Side-chain replacements in a minibinder for a Fusobacterium DUF2004 protein

The starting design was a 71-residue minibinder modelled against a DUF2004 domain-containing protein from Fusobacterium sp. Its second and third helices lay across a largely hydrophobic surface, and its C-terminal strand paired with a target strand.

Target sequence: ITKEWVDFHLEELGEVIEEEGLLKECDKKLSLDRQVLSIIKLNRIGIYPEYEDYAIWDYILDDEISGEILVIVTDKNGEIVDITWES

Starting binder: RRRRRGRRVSFSAVARAFPGITKATATTVARQLLSNFFGDDDGDDDDAEAIVDRLVEQFENAVFEVVEEEE

Folding the sequences together gives this model.
């Protein structure tokens, strides 16, 4: 799911990303997909102590440009149990 | 899926009360995010680690929200 999320941004929002200069300080030797990963942000961690899907980690590209959230779910042992894409 | 608003909590409160939410977990999550993008090409390991380190540094400054049901 992570690759599809990154590809979506490059394919559908690539011109906006370029126009806004989001990658301007990235190492240009990196491929574009790696440049995107180099700038993602951990926006929020949601904690659900009553559920086995204990913690939800929301990663974003930019809160003004993209509403697409890359979501990692971990259990109470810190193990990844799901990776999803939410909009 | 569970997008209900939670109560915002500090990093120190999380560290005391919620043991599965640690720097080690943040490292595991970060490495998972990068796993399909590095290792295809020669010489990528330092670039991957720099990105992991940056993502893990964000963990201590993250917004934490706790969602609890009332009885």

Binder Val29, Leu33 and Phe59 covered the patch around target Trp57 and Tyr59, while binder Val63, Glu65 and Val67 made backbone hydrogen bonds with target Ile45 and Ile47. Binder Arg54 and Gln58 bonded to the target backbone, and an acidic binder loop sat beside target Arg34. All structures and shifts in binding described here were computed, and none was checked by experiment.

1. Arg2 to Pro with Glu69 to Pro was expected to leave affinity about where it started. Binder position 2 kept its backbone hydrogen bond to target Tyr48. Pro69 gave up hydrogen bonds to target Glu50 and Tyr51, but rested against Glu50 without the former charge repulsion, so loss and relief may have cancelled. The starting design remained the current lead.

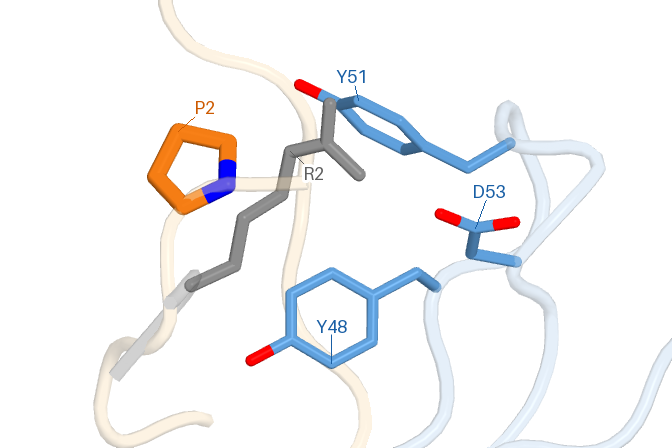
Binder Arg2 to Pro, with the old side chain in gray, the new one in orange, and target Tyr48, Tyr51 and Asp53 in blue. Throughout, dashed lines are the polar contacts of just the one model drawn; some don't hold up in repeat predictions, and the text doesn't count them.

2. Ala26 to Arg with Gln58 to Phe was expected to reduce affinity sharply. Arg26 still lay against target Trp57, but Phe58 only grazed target Ile40, whereas the glutamine had bonded to the backbone of Ile40 and Leu42. A phenyl ring cannot replace those bonds, although a bulky charge on the hydrophobic patch could also have contributed.

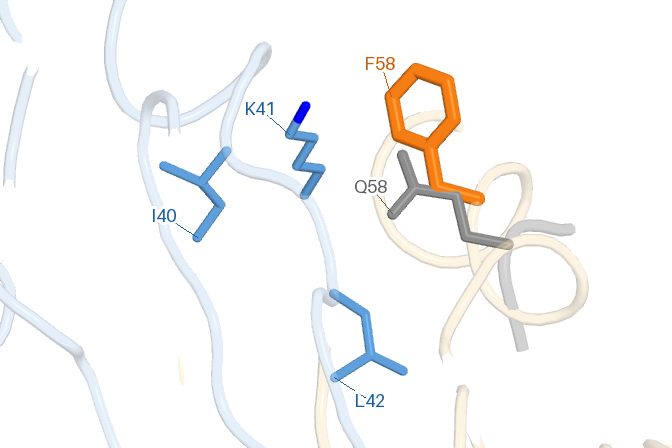
Binder Gln58 to Phe beside target Ile40, Lys41 and Leu42.

3. Arg4 to Leu and Asp47 to Glu together were expected to enhance affinity. Arg4 had only brushed the target, while Leu4 settled against target Tyr51. Glu47, like the aspartate, touched target Leu30 and stayed near the negative charge of target Asp27. The new hydrophobic contact offered the more visible explanation, but neither replacement was tested alone. Both were carried forward in the current lead.

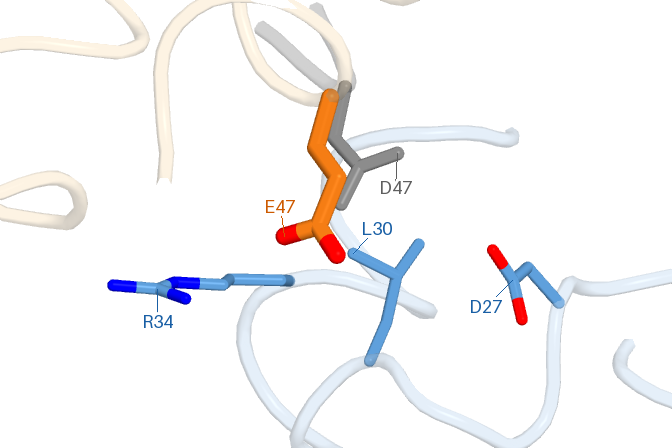
Binder Asp47 to Glu with target Asp27, Leu30 and Arg34.

4. A large reduction in affinity was expected from Phe38 to Leu plus Gln58 to Arg. The smaller Leu38 scarcely reached target Arg34, against which the ring had rested. Arg58 found no lasting partner and lost the bonds to the backbone of target Ile40 and Leu42. Arginine can donate hydrogen bonds, so its length or geometry probably suited this site poorly.

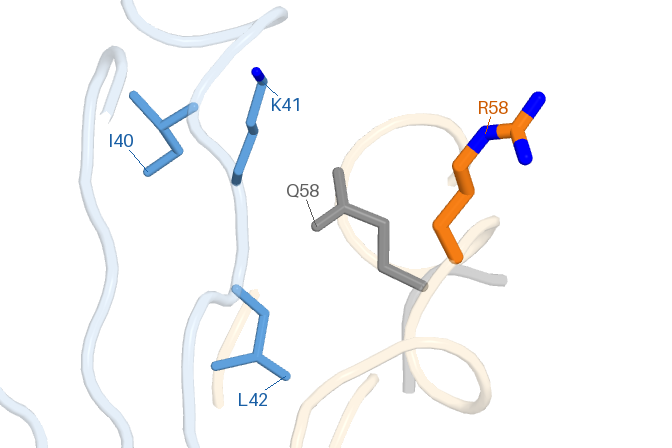
Binder Gln58 to Arg near target Ile40, Lys41 and Leu42.

5. Gln32 to Ala, paired with Glu69 to Asp, was expected to reduce affinity. Ala32 kept little of the glutamine's contact with target Ile80 and Ile83. Asp69 preserved both the hydrogen bond to target Tyr51 and the like-charge approach to target Glu50. That made lost packing at position 32 the likelier cause, since even a polar side chain can cover hydrophobic surface with its methylene groups.

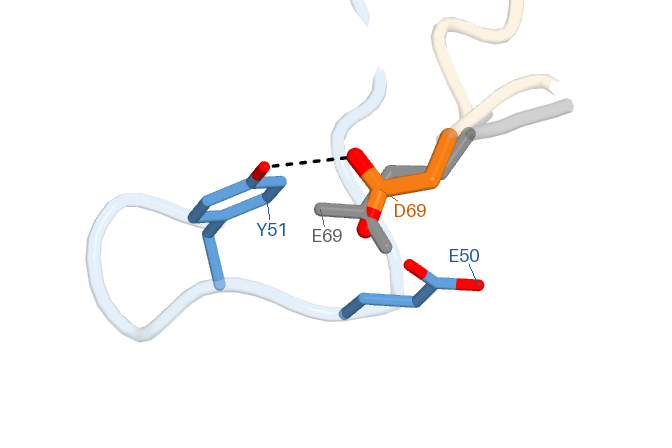
Binder Glu69 to Asp next to target Glu50 and Tyr51.

6. With Glu65 to Ile and Val66 to Ala, no appreciable change in affinity was expected. Ile65 lost the salt bridge to target Arg44, and Ala66 lost most of the packing against target Ile47 and Pro49. The backbone bonds from position 65 to target Ile45 and Ile47 survived, suggesting that strand pairing mattered more here than these side chains. Neither replacement was kept.

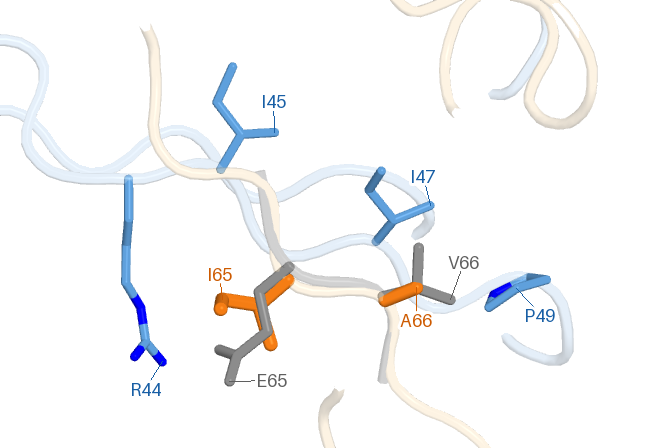
Binder Glu65 to Ile and Val66 to Ala along target Arg44, Ile45, Ile47 and Pro49.

7. The variant combining Leu33 to Ile and Leu55 to Phe was expected to reduce affinity. Ile33 still met target Tyr59, Leu70 and Ile72 and added a backbone bond to target Thr2, while Phe55 still met target Ile40. These local contacts did not explain the decline. The altered shapes may have shifted the fit, as binder Phe37 and Asp44 lost polar contacts with target Arg34.

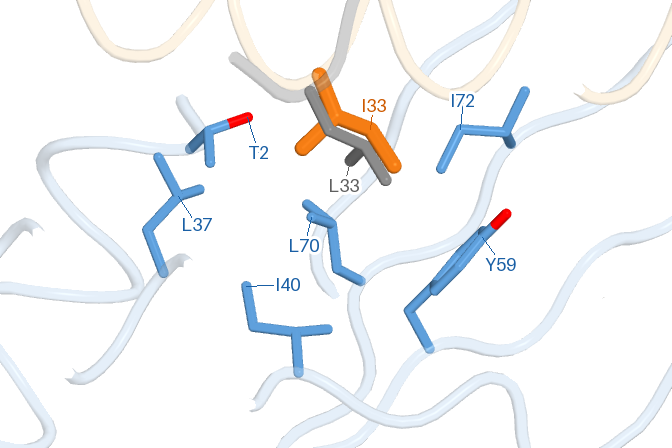
Binder Leu33 to Ile among target Thr2, Tyr59, Leu70 and Ile72.

8. Ala48 to Ile and Val67 to Ile were expected to enhance affinity over the current lead. Ala48 had made no consistent contact, whereas Ile48 reached target Arg34. Ile67 kept the backbone bond to target Ile47 and the packing on target Tyr48, and extended onto target Gly46. Binder Asp40 also gained a salt bridge to Arg34. Both larger side chains plausibly filled spare room, though their contributions could not be separated. This variant became the current lead.

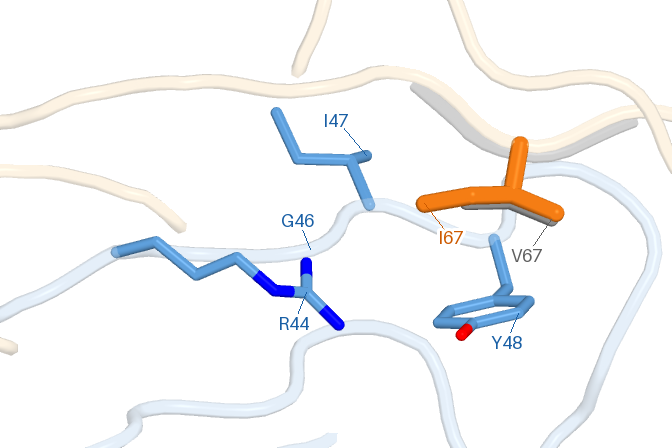
Binder Val67 to Ile against target Arg44, Gly46, Ile47 and Tyr48.

9. Affinity was expected to hold roughly steady with Val14 to Met and Glu65 to Asp. Met14 made less contact with target Ile47 than the valine had. The shorter Asp65 retained the salt bridge to target Arg44 and the strand pairing, which may explain the tolerance. The current lead stayed as it was.

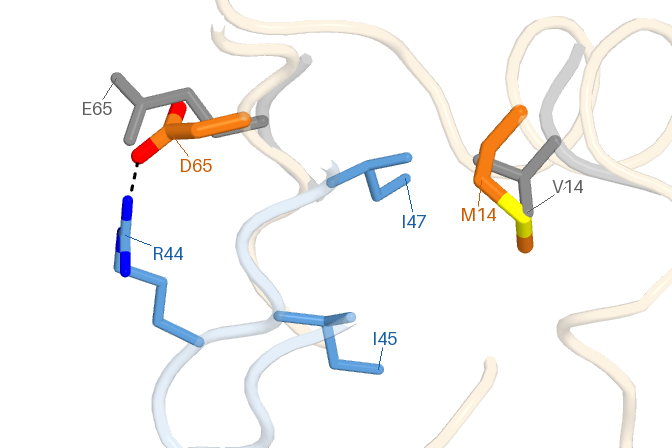
Binder Glu65 to Asp and Val14 to Met with target Arg44, Ile45 and Ile47.

10. Phe59 to Gln, together with the reversal Ile67 to Val, was expected to reduce affinity. Phe59 had packed against target Ile45 and Trp57, which the polar glutamine hardly reached. Val67 kept its backbone bond but gave up target Gly46. Each replacement removed nonpolar contact, so either or both could have been responsible.

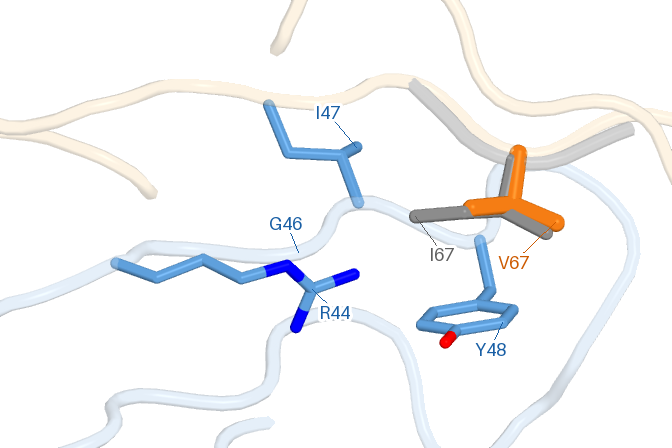
Binder Ile67 to Val beside target Arg44, Gly46, Ile47 and Tyr48.

11. Val29 to Ile with Ile48 to Leu left expected affinity essentially unchanged. Ile29 added target Thr74 to its contacts with target Trp57, Tyr59, Ile72 and Ile80, and Leu48 still leaned on target Arg34. Both sites seemed to accept a similar aliphatic residue, unless opposing effects cancelled. The pair was not adopted.

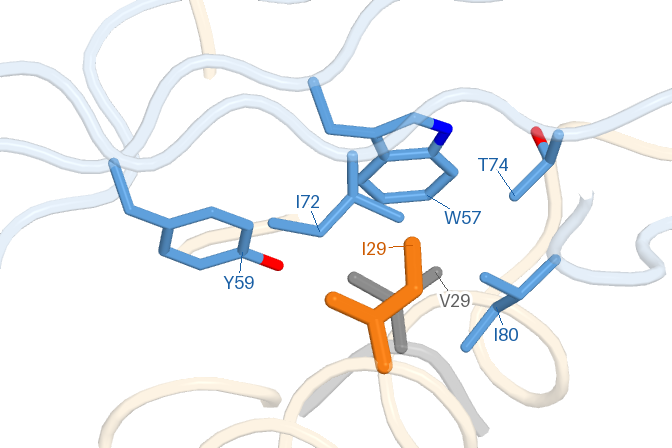
Binder Val29 to Ile among target Trp57, Tyr59, Ile72, Thr74 and Ile80.

12. Val29 to Ile, this time with Gln58 to Trp, was expected to reduce affinity greatly. Ile29 made the same contacts as in variant 11, which pointed to position 58. Trp58 lay against target Lys41 and Leu42 but lost the hydrogen bond to the Leu42 backbone. Extra aromatic surface apparently could not make up for that bond.

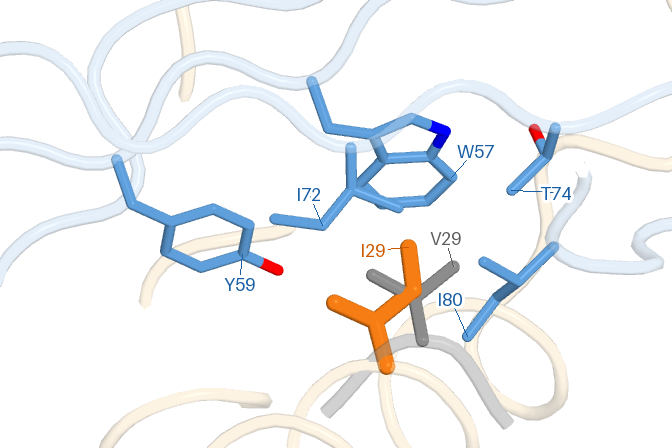
Binder Val29 to Ile facing target Trp57, Tyr59, Ile72, Thr74 and Ile80.

13. Reduced affinity was expected for Gly43 to Ala with Glu69 to Pro. Position 43 lost its faint contact with target Arg34, and neighbouring binder Asp42 lost its bond to target Ser31. Pro69 traded the hydrogen bond to target Tyr51 for packing on that residue and Glu50. Because Pro69 had appeared tolerable in variant 1, the loop may have needed glycine's flexibility, though the backgrounds differed.

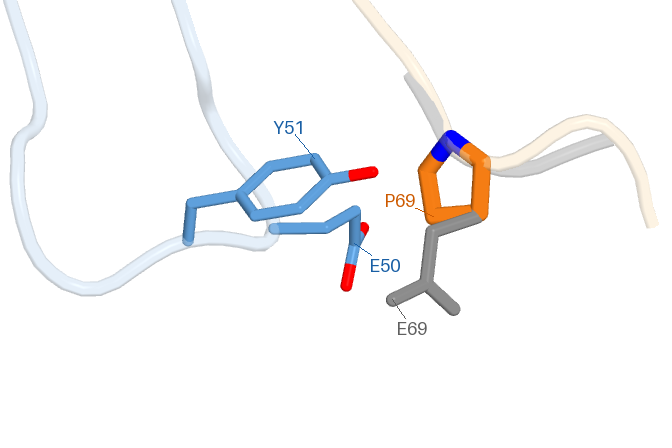
Binder Glu69 to Pro beside target Glu50 and Tyr51.

14. Combining Val29 to Ile with Gln58 to Leu was expected to reduce affinity. Ile29 again added target Thr74, while Leu58 touched target Lys41 and Leu42 without bonding to the backbone. Binder Leu33 also lost contact with target Tyr59 and Ile72. The predicted penalty was smaller than with tryptophan, perhaps because leucine was easier to accommodate.

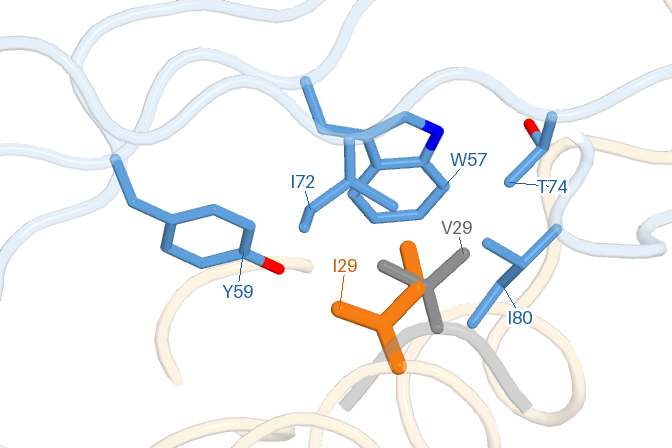
Binder Val29 to Ile with target Trp57, Tyr59, Ile72, Thr74 and Ile80.

15. Leu33 to Glu and Arg54 to Met were together expected to reduce affinity. Glu33 gained a hydrogen bond to target Thr2 but placed a carboxylate against target Tyr59, Leu70 and Ile72, where shedding water was probably costly. Met54 still touched target Ser38 but could not reproduce the arginine's bonds to the backbone of target Leu37, Ser38 and Ile40. Either change could account for the result.

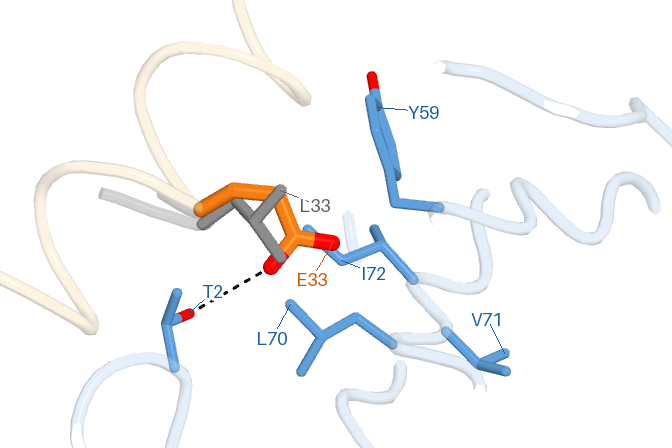
Binder Leu33 to Glu near target Thr2, Tyr59, Leu70 and Ile72.

16. Phe18 to Tyr with Leu55 to Met was expected to make little difference to affinity. Tyr18 kept the ring's contacts with target Ile47 and Pro49, and Met55 stayed on target Tyr59 while leaving target Ile40. These conservative replacements seemed to preserve enough of the packing, and neither was carried forward.

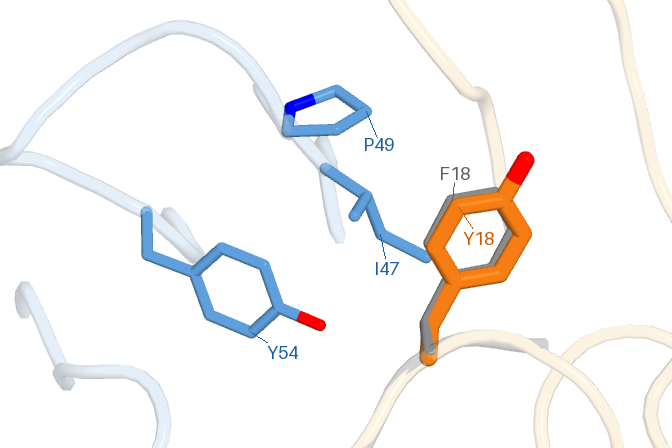
Binder Phe18 to Tyr with target Ile47, Pro49 and Tyr54.

The best design overall was variant 8, which carried Arg4 to Leu, Asp47 to Glu, Ala48 to Ile and Val67 to Ile. Together these were expected to enhance affinity greatly over the start.

Final binder: RRRLRGRRVSFSAVARAFPGITKATATTVARQLLSNFFGDDDGDDDEIEAIVDRLVEQFENAVFEVIEEEE

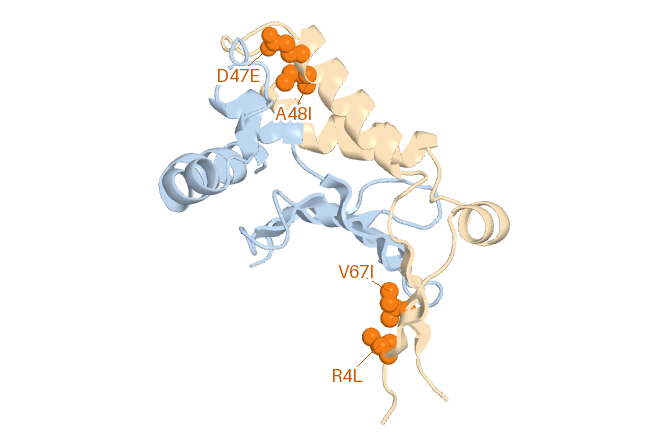
The whole final complex, with the target in pale blue, the binder in pale orange and the side chains that differ from the start as orange spheres.

For this target, the predictions favored hydrophobic cover over its Ile45, Trp57, Tyr59 and Ile72. In the binder, that meant aliphatic residues at 29 and 33 and phenylalanine at 59, with enough length at 32 to reach target Ile80 and Ile83. They also favored an intact backbone pairing through binder positions 63, 65 and 67, and extra nonpolar contact at the margins: binder Leu4 on target Tyr51, Ile48 on target Arg34, and Ile67 on target Gly46 and Tyr48. Binder Asp40 and Glu47 supplied complementary charge to Arg34 in the final model.

Along the target backbone from Leu37 to Leu42, the predictions favored well-placed hydrogen bonding from binder Arg54 and especially Gln58. Every variant that replaced Gln58 lost its bond to Leu42 and had lower expected affinity. Other changes to avoid on this evidence were a charge at binder 26 or 33, a polar residue at 59, truncation at 32, loss of Gly43, and Ile33 combined with Phe55. Binder positions 14, 18, 65 and 66 appeared more forgiving. Since replacements always came in pairs, each preference at a single position remained an inference.